The target is a bacterial ferredoxin.

Target sequence: MAIDISLCVGCAACAVACKMENEVPPGVFNLWIREREVGVYPDLLVEFRPEQCLHCKNPPCVPVCPTGASYQTQDGLVLVDPKKCIACGACIAACPYDARYLHPAGYVSKCTFCAHRLEKGWLPACVETCPTGCRAFGDLDDPESPVSQALKAADRVDVLRPEQGTRPKLFYLNAPSKRGLTRESEVRHD

Starting minibinder sequence: MSKEELFQKYEYKAYEKFKKDYKEVDKKYGKNEKKRRKKKIKLIFKYRRRIYRIRRLKRRLLR

All structures and binding changes described here are computational predictions, not experimental observations.

## Candidate 1

The starting binder is the first template, and it receives Y15→W, K19→Y and I44→W. Binder Y15 and K19 rest on target M20, while I44 sits against target A13, V16, A17 and T129. With these mutations introduced, predicted affinity falls sharply, and they are dropped. No reliable pose emerges. Tryptophan may be too bulky at 44, but the effects cannot be separated.

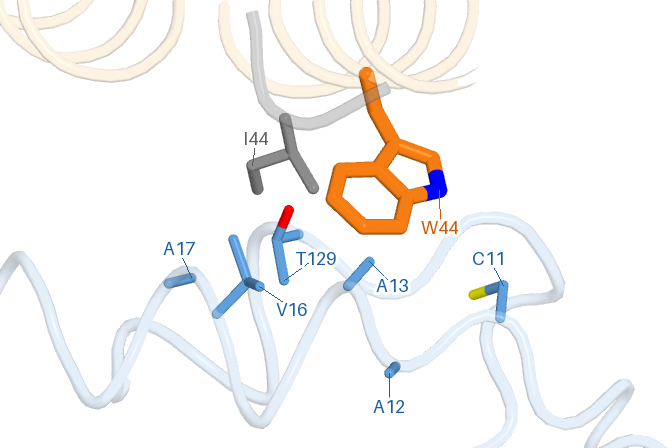
I44→W, with the old side chain gray, the new one orange and target residues, including A13, V16, A17 and T129, blue. Dashes in these pictures mark polar contacts in a single prediction; some don't hold up in repeat predictions, and the text doesn't count them.

## Candidate 2

Y15→Q replaces a ring in binder helix 1 that lies against target M20. For predicted binding, the mutation is detrimental, so Y15 stays. The glutamine's contacts are uncertain, but a small polar amide probably covers methionine less well than tyrosine does.

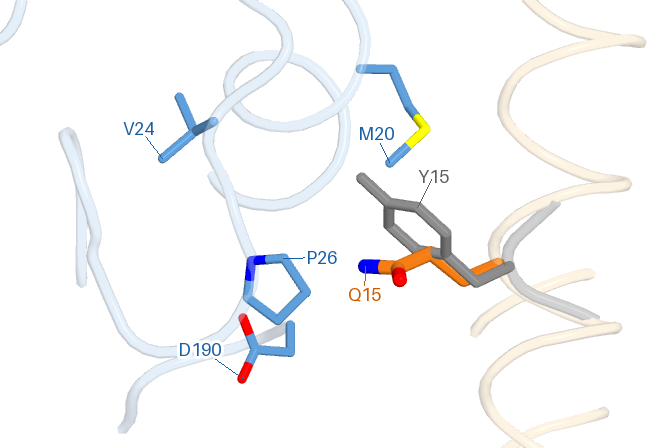
Y15→Q, overlaid on the template's pose, near target M20, V24 and P26.

## Candidate 3

F45→K changes a helix 2 residue that touches target C11 and P131. What it does in the model is greatly reduce binding, and the template stands. The binder cannot be placed reliably. A charged amine likely suits this nonpolar patch poorly.

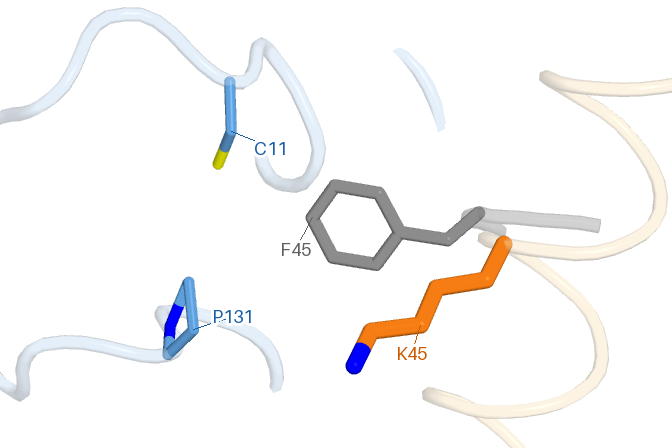
F45→K beside target C11 and P131.

## Candidate 4

Y47→D replaces a helix 2 tyrosine that leans on target V16 and hydrogen-bonds to the backbone of target D190. Once it is introduced, the modelled interaction weakens greatly, so Y47 is retained. The pose is unresolved, but aspartate is presumably too short and polar to cover V16.

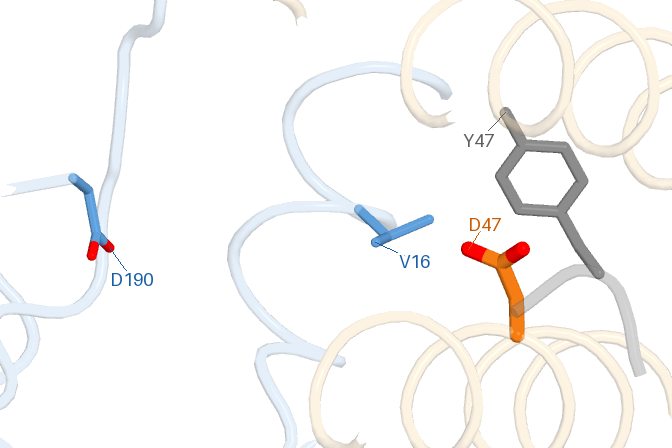
Y47→D with target V16 and D190.

## Candidate 5

R37→K alters a helix 2 arginine that lies along target E128 and hydrogen-bonds to the target backbone at E128, C130 and P131. Relative to the template, it is predicted to be highly detrimental to binding, and is discarded. No dependable complex results. Since lysine preserves the charge, the likely loss is arginine's guanidinium group, whose reach and flat shape let it bridge backbone carbonyls.

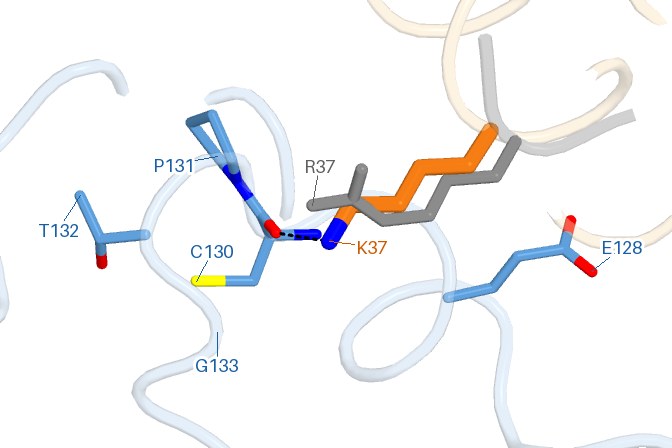
R37→K near target E128, C130 and P131.

## Candidate 6

F45→Q puts a neutral amide in place of the binder ring covering target C11 and P131. With it introduced, computed affinity drops steeply, and F45 remains. The new contacts are unclear. Glutamine and lysine fare alike, suggesting that losing the hydrophobic ring matters regardless of charge.

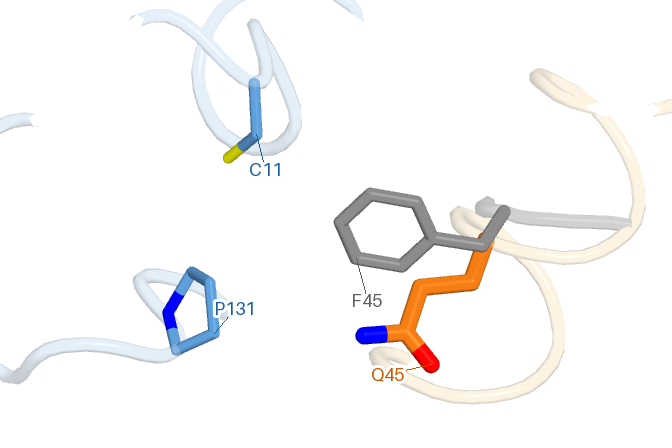
F45→Q beside target C11 and P131.

## Candidate 7

K40→N shortens a helix 2 lysine that touches target T129, forms a salt bridge with target E128 and sits near the like charge of target R117. For modelled binding, this is strongly detrimental, and the template is unchanged. The binder's placement is uncertain. Short, polar asparagine may lack the hydrocarbon length needed to lie against T129.

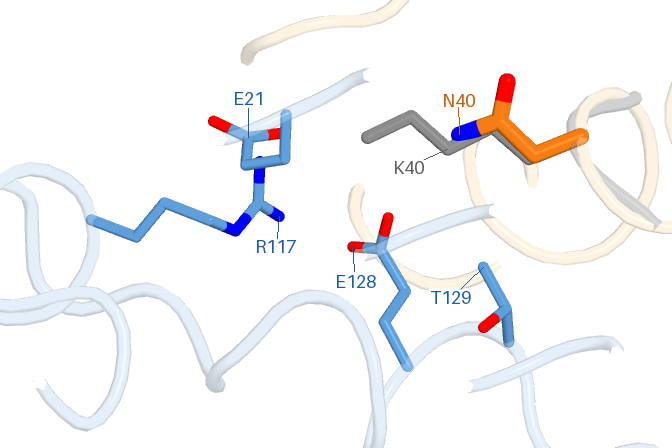
K40→N, overlaid on the template's pose, among target R117, E128 and T129.

## Candidate 8

K23→A, R36→K and R37→E come together. Binder K23 forms a salt bridge with target E23, R36 rests on target W122 and pairs with target E128, and R37 bonds to the target backbone at E128, C130 and P131. Their computed effect is to cut binding severely, so none is kept. No trustworthy pose is found. Glutamate at 37 cannot donate hydrogen bonds to carbonyls, a plausible cause, though the other mutations may contribute.

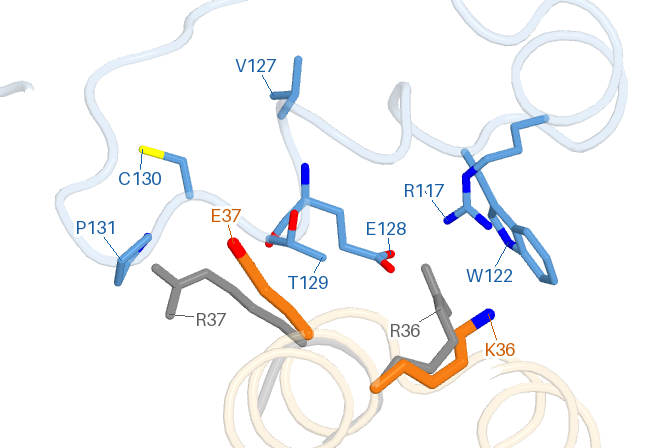
R37→E and R36→K, overlaid on the template's pose, with target W122, E128, C130 and P131.

## Candidate 9

I41→T changes a helix 2 residue nestled against target T129 and P131. Once it is introduced, the predicted interaction weakens greatly, and I41 stays. The geometry is unresolved. Threonine keeps the branching but is smaller and more polar, so it probably fills this spot poorly.

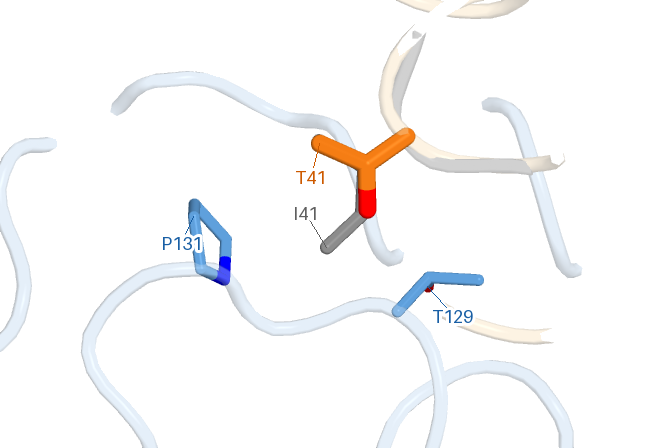
I41→T, overlaid on the template's pose, beside target T129 and P131.

## Candidate 10

R48→M replaces a helix 2 arginine that touches target V16 and hydrogen-bonds to the backbone of target C11. Relative to the template, it is expected to benefit binding, and this candidate becomes the template. M48 keeps the V16 contact and gives up the hydrogen bond. A flexible, uncharged chain may suit the valine well enough to outweigh that loss.

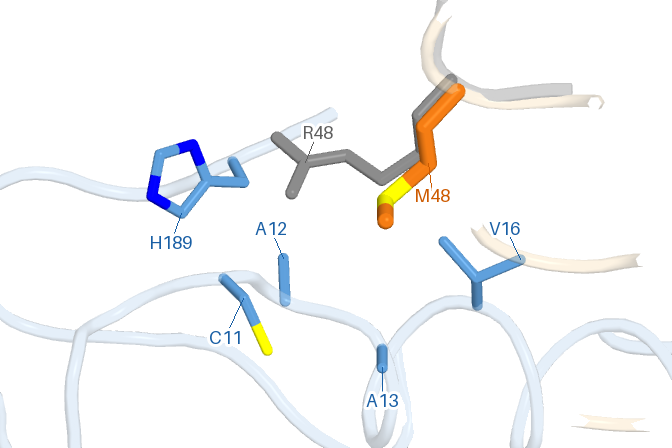
R48→M near target C11, A13 and V16.

## Candidate 11

R36→F changes a helix 2 arginine that lies against target W122 and E128, forming a salt bridge with E128 close to the positive target R117. With it introduced, predicted affinity falls far below the template's, so R36 is kept. The ring cannot be located reliably. Losing the salt bridge may cost more than is gained by relieving repulsion from R117.

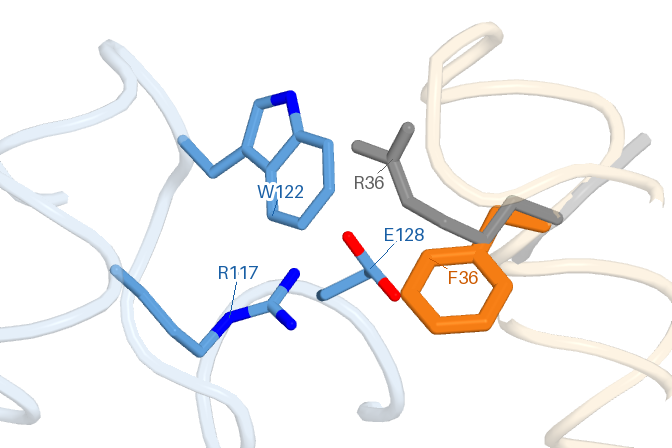
R36→F, overlaid on the template's pose, among target R117, W122 and E128.

## Candidate 12

K19→F replaces the helix 1 lysine that flanks target M20. For predicted binding, it is highly detrimental, and is set aside. No clear pose emerges, and the known contacts do not explain the result, since phenylalanine ordinarily sits well against methionine.

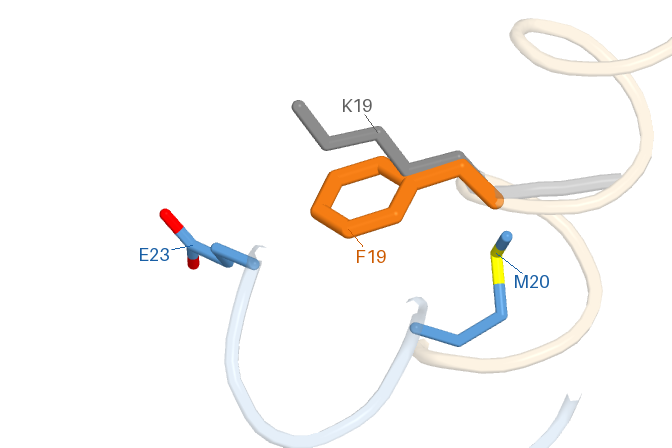
Binder K19→F near target M20 and E23.

## Candidate 13

E33→D, R36→F and K40→L all fall in binder helix 2. E33 grazes target L123, R36 engages target W122 and E128, and K40 meets target E128 and T129. What the combination does is sharply reduce modelled binding, leaving the template in place. Its contacts are undetermined. R36→F is very costly alone and could account for this, so little can be inferred about the other two.

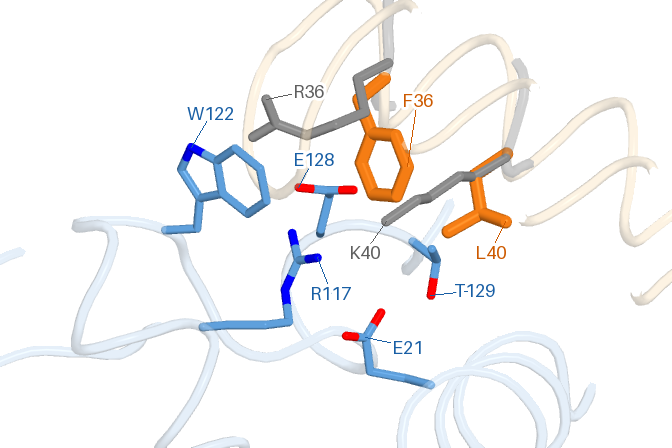
K40→L and R36→F, overlaid on the template's pose, with target R117, W122, E128 and T129.

## Candidate 14

E33→Q removes the charge from a helix 2 residue that only brushes target L123. Once it is introduced, the computed interaction strengthens, and Q33 joins M48 in the template. The glutamine makes marginal contact with target L123 and E128. The gain probably reflects less repulsion from the negative E128, since little packing is added.

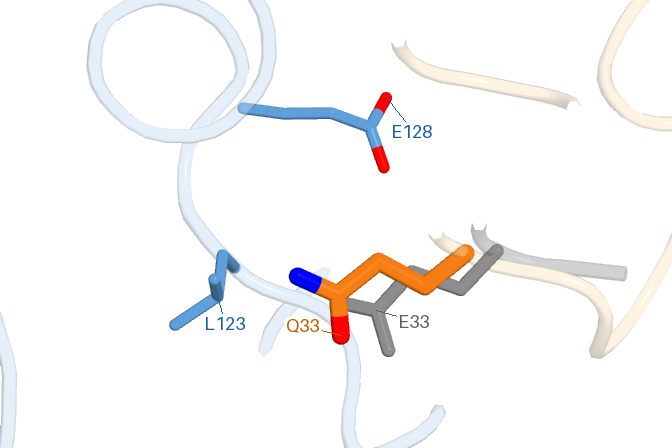
E33→Q beside target L123 and E128.

## Candidate 15

D26→P replaces a helix 1 aspartate that touches target W122 and forms a salt bridge with target R117, close to the acidic target E21 and E128. Relative to the template, it is predicted to be very harmful to binding, and is not adopted. No settled pose results. Proline lacks a backbone amide hydrogen and likely distorts the helix.

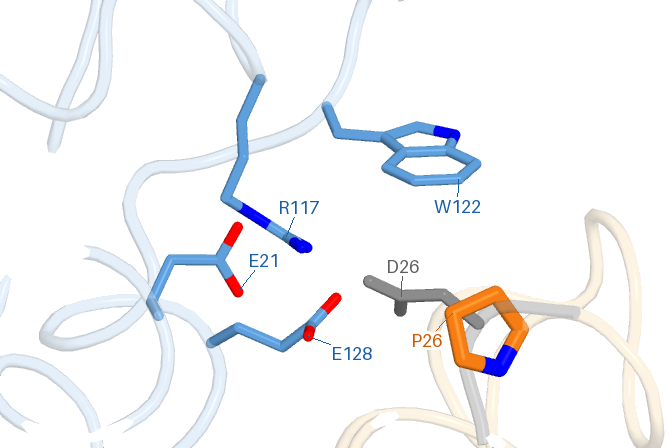
D26→P, overlaid on the template's pose, among target E21, R117, W122 and E128.

## Candidate 16

Y22→E, R36→A and I44→L span both binder helices. Y22 covers target A17 and M20, R36 engages target W122 and E128, and I44 fits against target A13, V16, A17 and T129. With these introduced, modelled affinity drops steeply, and the template stands. The new contacts are unknown. Loss of the ring, loss of the E128 salt bridge and altered branching at 44 are all plausible causes, but none is isolated.

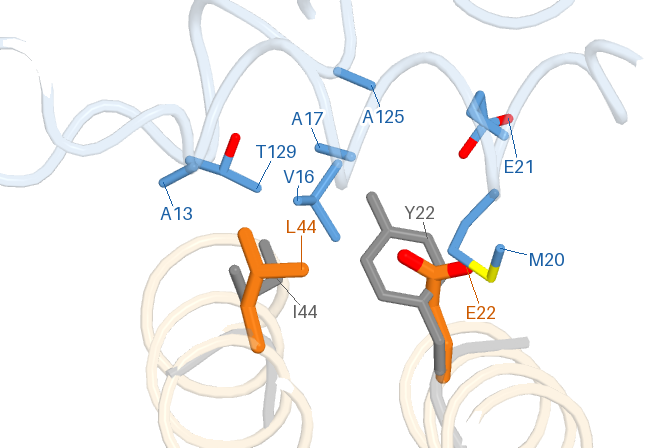
I44→L and Y22→E, overlaid on the template's pose, near target A13, V16, A17, M20 and T129.

## Candidate 17

Q8→E, D26→L and K40→L are combined. Binder Q8, in helix 1, has no persistent target contact. Binder D26 touches target W122 and pairs with R117 near the target's acidic E21 and E128, while binder K40 touches target T129 and pairs with E128 near R117. For predicted binding, the set is beneficial, and all three are carried forward.

L26 rests on target W122 and L40 on target T129, while E8 still makes no lasting contact. Binder Y22 leaves target A17 to touch and hydrogen-bond with target E21, and the backbone of binder loop residue G30 gains a hydrogen bond to W122. Each lost salt bridge came with a like charge nearby, so the leucines may preserve packing while removing repulsion and the cost of burying charges. No single mutation can be credited.

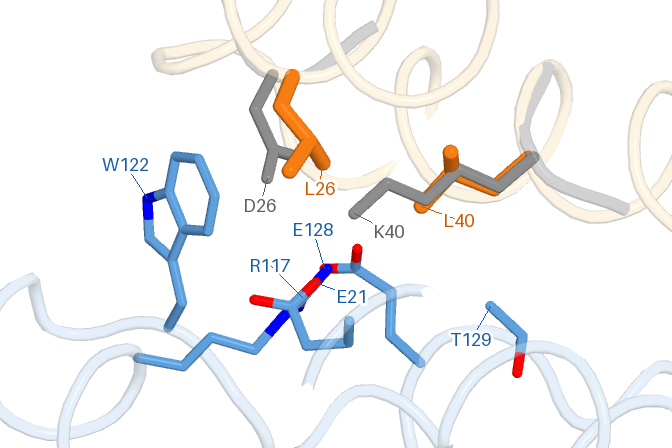
D26→L and K40→L among target E21, R117, W122, E128 and T129.

## Best design

Candidate 17 is the best overall. It carries Q8→E, D26→L, E33→Q, K40→L and R48→M, and is predicted to bind far better than the starting binder, with a confidently modelled interface.

Sequence: MSKEELFEKYEYKAYEKFKKDYKEVLKKYGKNQKKRRKKLIKLIFKYMRRIYRIRRLKRRLLR

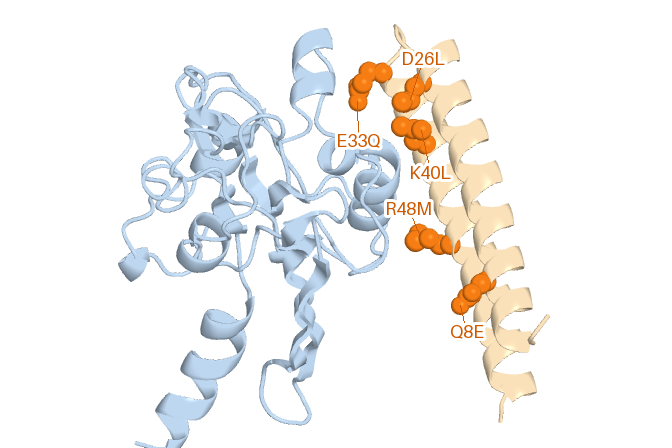
The whole final complex, with the target pale blue, the binder pale orange and side chains that differ from the start as orange spheres.

## What this target wants

The predictions favor a largely hydrophobic face on binder helix 2. I41, I44 and F45 cover the target surface formed by C11, A13, V16, A17, T129 and P131, while Y47 and M48 meet target V16. On helix 1, aromatic Y15, F18 and Y22 gather around target M20 together with binder K19, which is preferred over phenylalanine. The evidence for Y22 and I44 comes only from contacts and combined mutations, and F18 is untested.

The predictions also favor arginine at binder 37, to hydrogen-bond with the target backbone, and at 36, to rest on target W122 and pair with E128. Elsewhere around the target's mixed charges at E21, R117 and E128, they favor neutral binder residues: glutamine at 33 and, as part of a combined change, leucines at 26 and 40.

They argue against polar or charged replacements at binder 15, 41, 45 and 47, asparagine at 40, phenylalanine at 36, proline at 26, and even the conservative change to lysine at 37.